# Antibody Fv designs against the MTH538 TIR-like domain

Target, the MTH538 TIR-like domain from Flavobacteriales (residues unprefixed): MKYFVCYTIRDKEITFSLLQHYANFLKISGDVYIDLINNNSLDKQKRVFQELDQCDVLIIIETKNVYNSKWVELEINRALELKKEIVKISVKSILEKISNSNTFC

Starting Fv (heavy chain H: and light chain L:, each numbered sequentially): VH: EVQLVESGGGLVQPGGSLRLSCAASGFDIDTIWIHWVRQAPGKGLEWVASIEADSDLEYYADSVKGRFTISADTSKNTAYLQMNSLRAEDTAVYYCAREAESGVYNAFGTLDYWGQGTLVTVSS VL: DIQMTQSPSSLSASVGDRVTITCRASQSGVKLVAWYQQKPGKAPKLLIYSTDTLQSGVPSRFSGSRSGTDFTLTISSLQPEDFATYYCQQVSPRRMTFGQGTKVEIK

In silico complex, binder last:
Amino acid sequence: MKYFVCYTIRDKEITFSLLQHYANFLKISGDVYIDLINNNSLDKQKRVFQELDQCDVLIIIETKNVYNSKWVELEINRALELKKEIVKISVKSILEKISNSNTFC
Amino acid sequence: EVQLVESGGGLVQPGGSLRLSCAASGFDIDTIWIHWVRQAPGKGLEWVASIEADSDLEYYADSVKGRFTISADTSKNTAYLQMNSLRAEDTAVYYCAREAESGVYNAFGTLDYWGQGTLVTVSS
Amino acid sequence: DIQMTQSPSSLSASVGDRVTITCRASQSGVKLVAWYQQKPGKAPKLLIYSTDTLQSGVPSRFSGSRSGTDFTLTISSLQPEDFATYYCQQVSPRRMTFGQGTKVEIK
């Protein structure tokens, strides 16, 4: 299972720490692409579309401005064109999943 | 089974207010987008407002911004549309509809269940 | 804003006819549409999502297709229950836009 995580840094609740913890949670069940963490290529747009084309699931972290981002709009439109599975999740739900994952510590 | 039931429509004077309700059953509205779509007599469908309670997100059409407020009470599994400063052009049947669930085949952004509508008439 | 322009605005047809309705997006960014059927005094009913995928319980005489910015709903053999108004809807991002509708009437 390959996950592509779609978000906007325009919303303050989207932090590197949140994305890293969520990536660690998702890595239990598959490979994860998060552009902020994983994209060090010279042509970032090309890398993004390569990873998007290869993913099985697009995950949208729903925050106030995510649907107002033109970059996010391009990612969503590409996923729709390729008929990828789309999952929507709130920051609240992510935090619950991360917390439940850590309860055995 | 999934059902949506609108209520609260009626006759109101210009400048007046109404509150519409959308009672949902067969699913929890907490993580499901609920939309209000209206249809003026003899006219087409016009999106009005949307809410997803879990993410605390709401969106409005430009024609209703500042006048209408969408909200949800997840304990009652009900969405609301508060309509203030009503105008004659707000006269329509108001439908509530739910967006197709997340994680199912790519029905993203489509309205798979609709209520039967409630009529709002704004007239002197 | 993205506009969805339906044509024709109305048509007359007989039972058994092949009917084609077109919805044109004003921008090439629109990749997928949904189609709805509405009978007088009733709520709209989802027919097709993702441009060409039938909703559960929709008869196979309905089909959808795309060519560029043109999206097409086809009814291969019109039945008496198919006389209704049909709407397209663009499904990409939170800018929900409907076409103006196409009324299919008895000839």
């Amino acid at each position: 299972m390959k996950y592509f995580v779609c978000y906007t840094i325009r919303d303050k609740e989207i932090t590197f720490s949140l994305l890293q913890h969520y990536a660690n949670f998702l890595k239990i069940s598959g490979d994860v692409y998060i552009d902020l963490i994983n994209n060090n290529s010279l042509d970032k747009q090309k890398r993004v579309f390569q990873e998007l084309d290869q993913c099985d699931v697009l995950i949208i972290i729903e925050t106030k401005n995510v649907y107002n981002s033109k970059w996010v709009e391009l990612e969503i439109n590409r996923a729709l064109e390729l008929k990828k599975e789309i999952v929507k999740i709130s920051v609240k739900s992510i935090l619950e999943k991360i917390s439940n994952s850590n309860t055995f510590c | 089974e999934v059902q949506l039931v609108e209520s609260g429509g009626g006759l109101v004077q210009p400048g007046g207010s109404l509150r519409l309700s959308c009672a949902a059953s067969g699913f929890d509205i907490d993580t499901i987008w609920i939309h209000w779509v209206r249809q003026a007599p003899g006219k087409g469908l016009e999106w009005v407002a949307s809410i997803e309670a879990d993410s605390d997100l709401e969106y409005y059409a430009d024609s209703v911004k500042g006048r209408f407020t969408i909200s949800a009470d997840t304990s009652k599994n009900t969405a609301y549309l508060q309509m203030n400063s009503l105008r004659a052009e707000d006269t329509a049947v108001y439908y509530c509809a739910r967006e197709a669930e997340s994680g199912v085949y790519n029905a993203f952004g489509t309205l798979d269940y609709w209520g039967q509508g409630t009529l709002v008439t704004v007239s002197s | 804003d993205i506009q969805m322009t339906q044509s024709p605005s109305s048509l007359s047809a007989s039972v058994g006819d092949r009917v084609t309705i077109t919805c044109r997006a004003s921008q090439s960014g629109v990749k997928l549409v949904a189609w709805y059927q509405q009978k007088p005094g009733k709520a709209p009913k989802l027919l097709i999502y993702s441009t060409d995928t039938l909703q559960s319980g929709v008869p196979s005489r309905f089909s959808g297709s795309r060519s560029g910015t043109d999206f097409t709903l086809t009814i291969s053999s019109l039945q008496p229950e198919d006389f209704a108004t049909y709407y397209c809807q663009q499904v990409s991002p939170r800018r929900m836009t409907f076409g103006q509708g196409t009324k299919v009437e008895i000839k």

All structures and effects on binding are computed, and none has been tested experimentally.

## Design 1

H:S55R and H:L57I, applied to the starting Fv, yield a far looser predicted binder. In this CDR-H2 loop, H:S55 grazes E62 and S90, while H:L57 rests against E62, T63 and K64. The variant cannot be placed reliably, so crowding by arginine or a poor isoleucine fit is conjecture. The starting Fv remains the baseline.

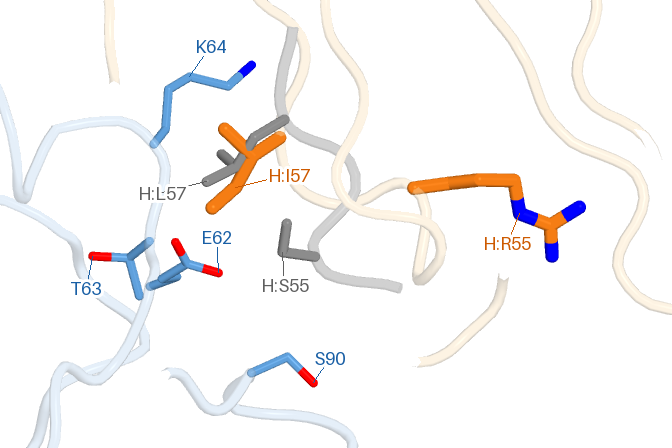
H:L57I and H:S55R beside E62, T63, K64 and S90, with old side chains gray, new ones orange and target residues blue. In every panel, a dashed line is a polar contact in that particular model; some don't hold up in repeat predictions, and the text doesn't count them.

## Design 2

For predicted binding, H:D30E, H:D54E and L:R94K are together inconsequential. The longer H:E30 in CDR-H1 reaches K92 for a salt bridge, while H:E54 loses that bridge but still hydrogen-bonds to S90 and S93. L:K94 in CDR-L3 adds a hydrogen bond to N68, and H:S102 loses one to the K88 backbone. Gains and losses may cancel, and the baseline stands.

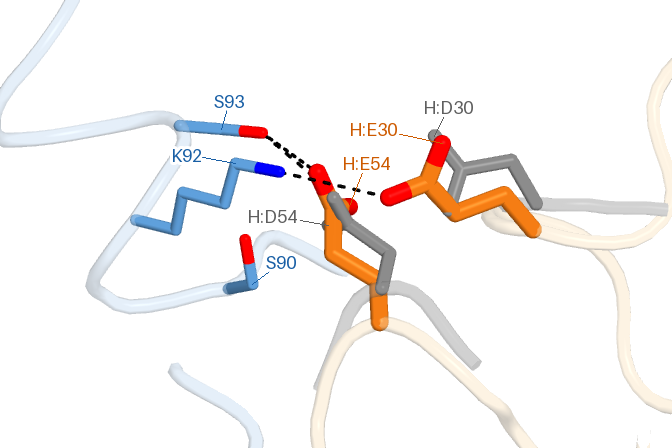
H:D54E and H:D30E near S90, K92 and S93.

## Design 3

In the model, H:D30E, L:G29N, L:K31P and L:R94K appear to boost binding. H:E30 again pairs with K92, this time with H:D54 retained. In CDR-L1, L:N29 makes a backbone hydrogen bond to N77, and proline spreads over N77, L80 and E81 of the target helix, where lysine met only E81. L:R94 lay against Y67, near the like-charged K88, whereas L:K94 forms a salt bridge with E73. Credit cannot be divided, and all four enter the baseline.

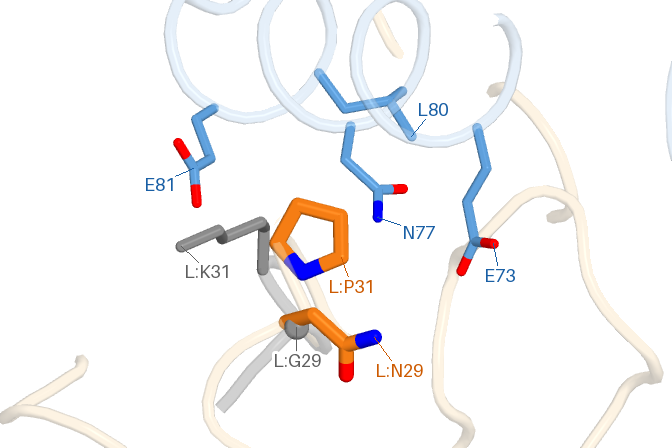
L:K31P and L:G29N alongside E73, N77, L80 and E81.

## Design 4

With H:E52A, H:S55E, H:G103S and L:K94R, the predicted interaction suffers badly. No dependable pose emerges. Alanine removes an acid close to E62, but H:E55 may introduce another. Serine could also disturb the backbone hydrogen bond between H:G103 in CDR-H3 and I86, and arginine may forfeit the E73 bridge. None is kept.

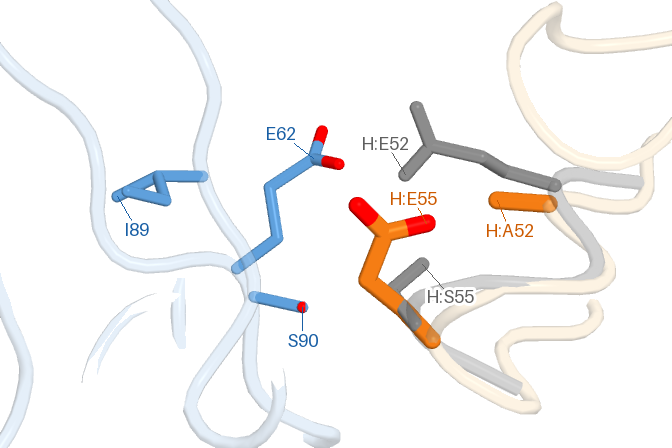
H:S55E and H:E52A near E62, I89 and S90.

## Design 5

The H:E30R, H:F108E, L:K94S variant, modeled with the target, is seemingly a much weaker binder. Its placement is uncertain, but the baseline suggests why. H:F108 in CDR-H3 nestles among I76, L80, I86 and K88, a largely nonpolar site ill suited to a carboxylate. The other mutations remove the partners of K92 and E73.

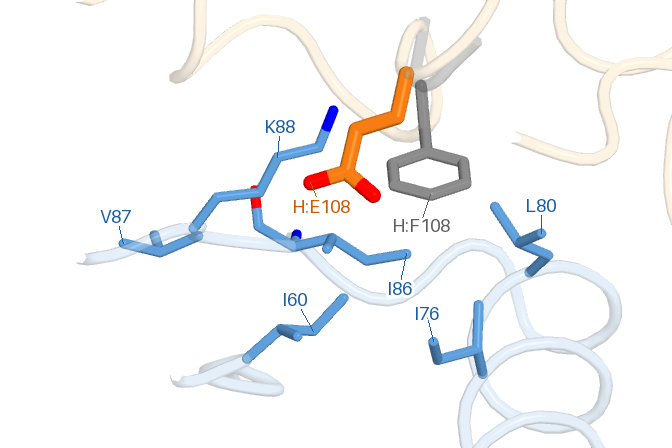
H:F108E, laid onto the earlier design's pose, among I60, I76, L80, I86, V87 and K88.

## Design 6

One would expect the H:W33Q, H:E99T, H:G103N variant to bind far more weakly than the baseline. Glutamine gives up the packing and hydrogen bond that H:W33 offers E62, threonine drops the salt bridge to K88, and asparagine loses the backbone bond to I86. H:E52 picks up K88 and H:S55 engages E62, evidently without compensating.

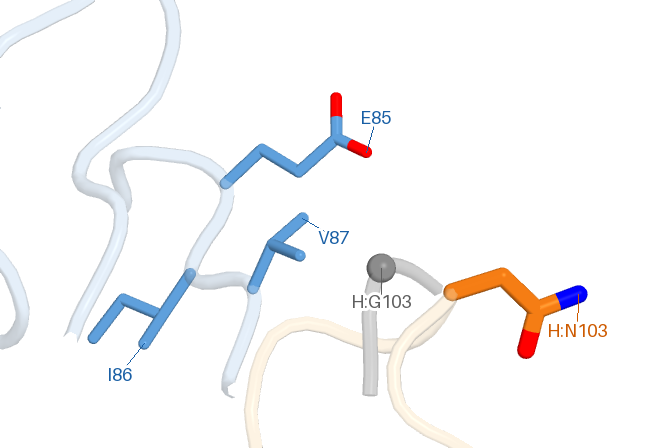
H:G103N beside E85, I86 and V87.

## Design 7

H:S55Y, H:L57K and H:F108L yield a much looser predicted binder, with no trustworthy pose. Tyrosine adds bulk beside E62, and lysine puts a positive charge where H:L57 lay against K64 and its neighbors. Leucine is still hydrophobic but may underfill the H:F108 site. Any of these could be responsible.

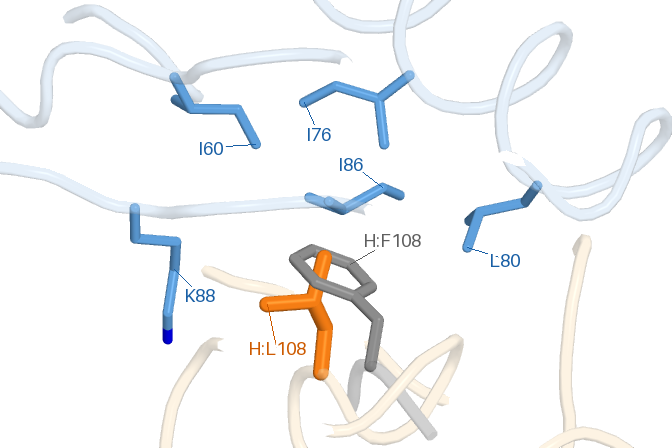
H:F108L among I60, I76, L80, I86 and K88.

## Design 8

H:D54G with L:N29D is computed to be harmful to binding. Glycine loses the aspartate's hydrogen bond to S90 and salt bridge to K92, while L:D29 only brushes N77, without the former backbone bond. The loss of these polar links probably outweighs a new contact between H:S102 and V87.

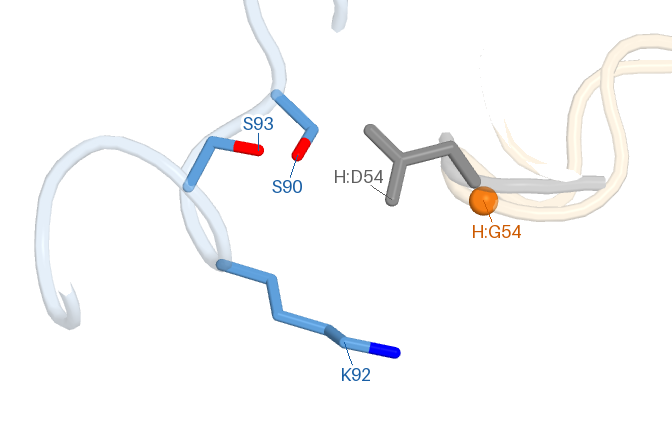
H:D54G near S90, K92 and S93.

## Design 9

H:E52S and H:A107K appear to strengthen modeled binding. Serine removes a negative charge next to E62, and nearby H:S55 now hydrogen-bonds to that glutamate. Position H:107 makes no lasting target contact as either alanine or lysine. Relief of repulsion is the likeliest explanation, though it is not isolated. Both mutations join the baseline.

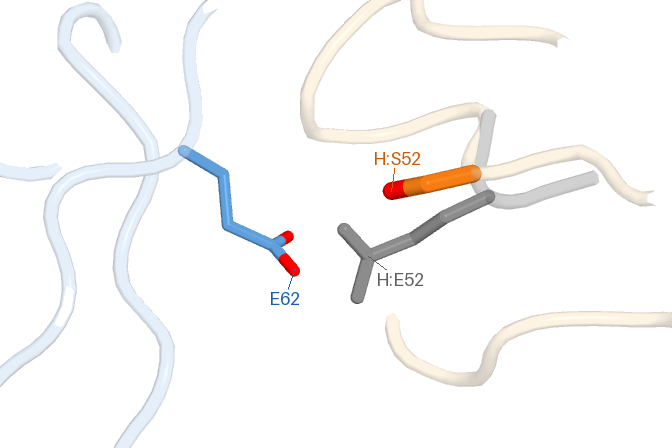
H:E52S next to E62.

## Design 10

With H:W33K, H:D54L and H:S55N, the modeled interaction suffers severely. H:K33 gains a salt bridge to E62, but sacrifices the aromatic packing and approaches the positive K88. H:L54 leans on S90 without the bonds to S90, S93 and K92, and H:N55 shifts its hydrogen bond to the E62 backbone. One new ion pair apparently cannot repay these losses.

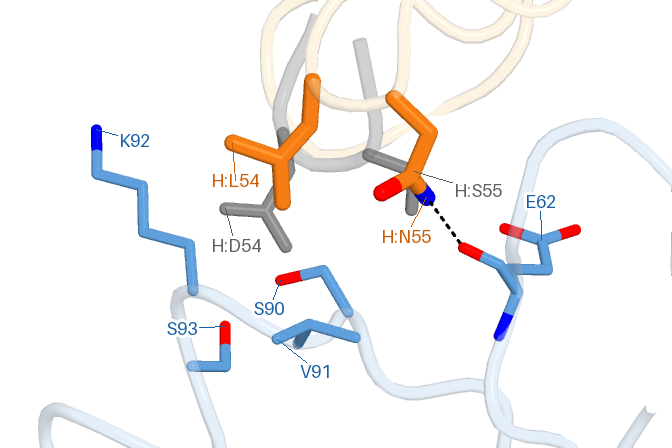
H:D54L and H:S55N with E62, S90, V91, K92 and S93.

## Design 11

Modeled in complex, the H:D54S, H:Y59R, L:N29Y, L:D52G variant is seemingly a weaker binder. H:S54 keeps only a backbone bond to S90, losing K92 and S93, and glycine in CDR-L2 abolishes the salt bridge to K83. L:Y29 loses the bond to N77, while H:R59 still contacts Y67. Leaving two target lysines without these acidic partners is a plausible cause.

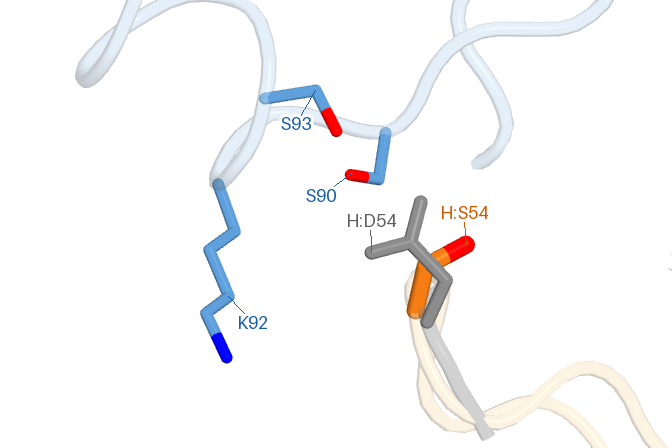
H:D54S beside S90, K92 and S93.

## Design 12

One would expect H:S55W, L:T53V and L:P93D to weaken binding greatly. The model settles on no clear pose. Tryptophan is much larger than the serine bonded to E62, and aspartate replaces a CDR-L3 proline lying against Y67, I76 and the acidic E73, so crowding and repulsion are both possible. L:T53 had only skimmed K83.

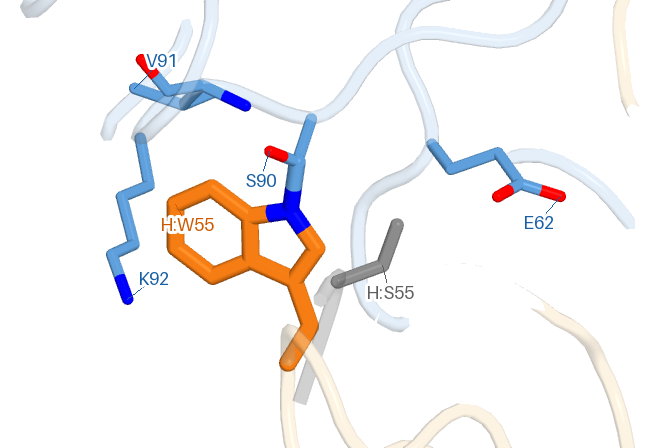
H:S55W near E62, S90, V91 and K92.

## Design 13

H:L57F, H:Y59T, H:S102K and L:P93F give a far looser predicted binder. H:F57 abandons E62, T63 and K64 for Y67, which H:T59 no longer reaches. H:K102 gains contact with V87, and L:F93 keeps the proline's three neighbors. Losing the leucine's fit against the target loop may matter, but the contacts do not fully explain so large a drop.

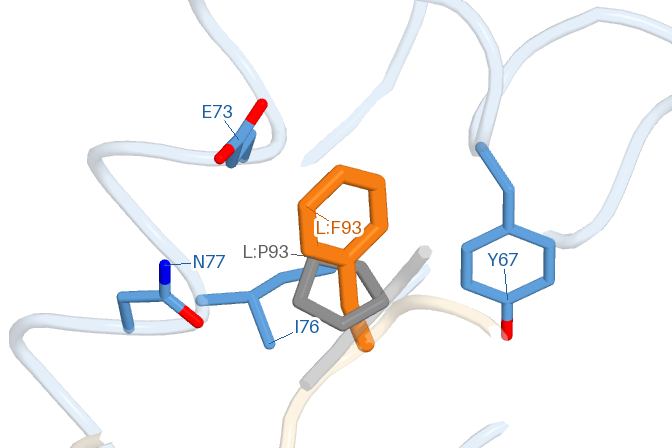
L:P93F with Y67, E73, I76 and N77.

## Design 14

For predicted binding, H:D54Y, H:S55T, L:T53R and L:P93L are very harmful. H:Y54 trades the bonds to S90, S93 and K92 for one to E62, while H:T55 touches E62 without the serine's hydrogen bond. L:R53 brings positive charge close to K83, and L:L93 loses Y67. Poorer charge matching at both lysines probably contributes.

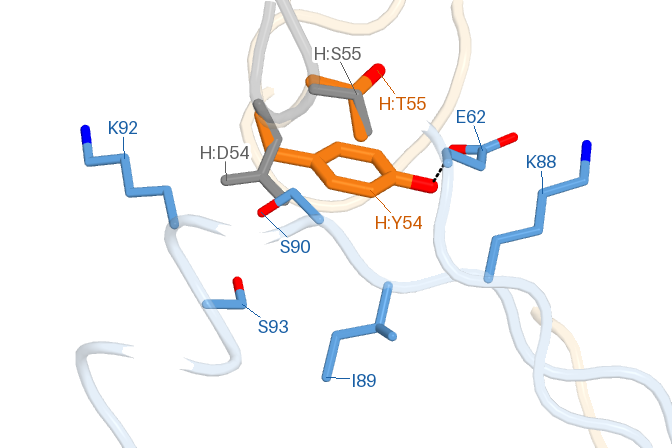
H:D54Y and H:S55T amid E62, K88, I89, S90, K92 and S93.

## Design 15

H:Y59A, H:S102N and H:Y105P appear to improve computed binding. Where serine only grazed the target strand, H:N102 lies against V87 and hydrogen-bonds to the K88 backbone, and H:V104 now meets E85. H:P105, like the tyrosine before it, makes no persistent contact, though it may stiffen CDR-H3. Alanine gives up Y67, a contact that seems dispensable here. All three pass into the baseline.

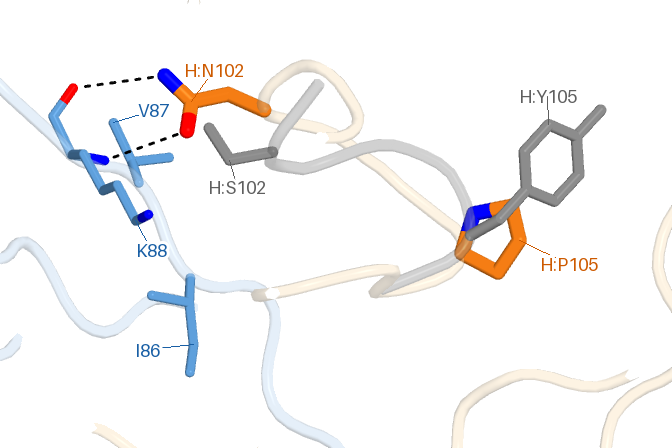
H:S102N and H:Y105P near I86, V87 and K88.

## Design 16

With L:D52Y and L:S92D, the predicted interaction suffers greatly. Tyrosine loses the salt bridge to K83, and L:D92 lacks even the serine's slight contact with N77 and L80. The L:S50 backbone bond to K83 also disappears, as do contacts from L:P31 to E81 and L:P93 to E73. The light chain's hold seems to loosen broadly.

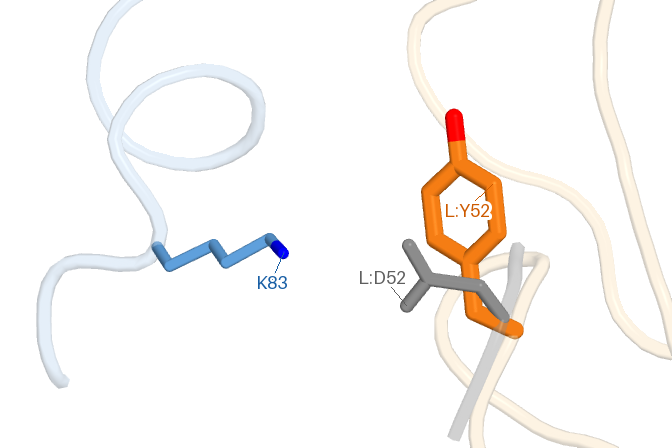
L:D52Y beside K83.

## Design 17

The modeled H:W33Y, H:F108W variant is seemingly no different as a binder. Tyrosine preserves the hydrogen bond and packing at E62 and also touches K88. Tryptophan meets I60, I76, L80, I86 and K88, just as phenylalanine does. Both sites appear to accept another aromatic, and the baseline is unchanged.

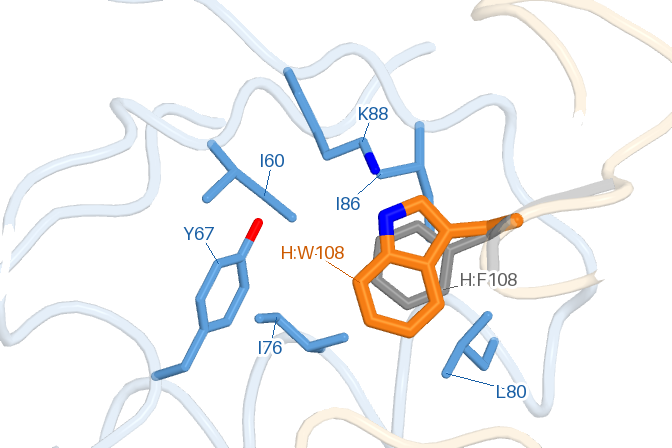
H:F108W among I60, Y67, I76, L80, I86 and K88.

## Design 18

One would expect the H:L57R, H:F108L variant to bind much more weakly than the baseline. With no reliable pose, the explanation is tentative: arginine could be repelled by K64, and leucine offers less surface than the aromatic ring. As in design 7, which also pairs a cation at H:57 with H:L108, the effects cannot be separated.

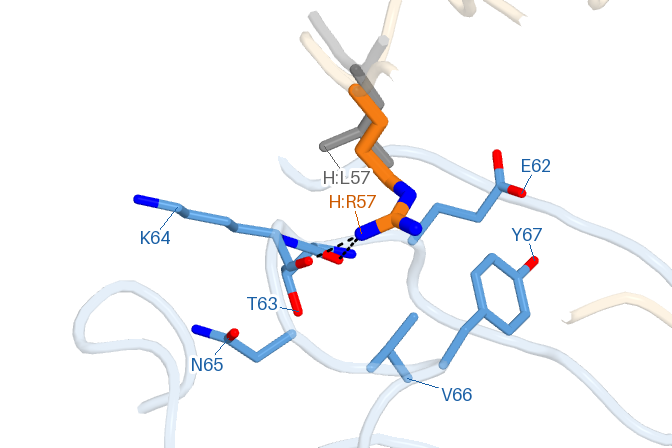
H:L57R with E62, T63, K64, N65, V66 and Y67.

## What the predictions favor

Design 15 is the best overall, with a confidently modeled interface and predicted binding far better than the start. It carries H:D30E, H:E52S, H:Y59A, H:S102N, H:Y105P, H:A107K, L:G29N, L:K31P and L:R94K.

Final sequence: VH: EVQLVESGGGLVQPGGSLRLSCAASGFDIETIWIHWVRQAPGKGLEWVASISADSDLEAYADSVKGRFTISADTSKNTAYLQMNSLRAEDTAVYYCAREAENGVPNKFGTLDYWGQGTLVTVSS VL: DIQMTQSPSSLSASVGDRVTITCRASQSNVPLVAWYQQKPGKAPKLLIYSTDTLQSGVPSRFSGSRSGTDFTLTISSLQPEDFATYYCQQVSPKRMTFGQGTKVEIK

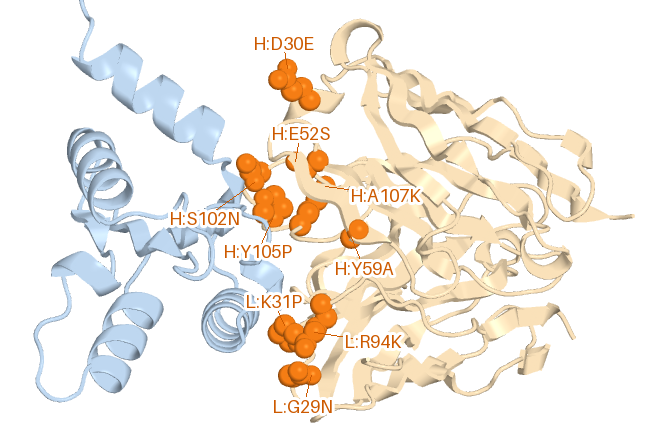
The final complex, with the target pale blue, the binder pale orange and side chains that differ from the start as orange spheres.

The predictions favor an aromatic at H:108, in the hydrophobic site between the target's helix and strands. Beside it, H:N102 and H:N106 hydrogen-bond to the K88 and K84 backbones, while prolines at L:31 and L:93 and the leucine at L:32 cover the helix. The E62 loop suits an aromatic hydrogen-bond donor at H:33, leucine at H:57 and small, neutral serines at H:52 and H:55.

Around these contacts, the models favor complementary charges: acids at H:30 and H:54 for K92, at H:99 for K88 and at L:52 for K83, and lysine at L:94 for E73.

They argue against removing those acids, placing like charges together, enlarging H:55, replacing H:G103 or losing the ring at H:33 or H:108. Every design combines mutations, so each single-position preference remains an inference.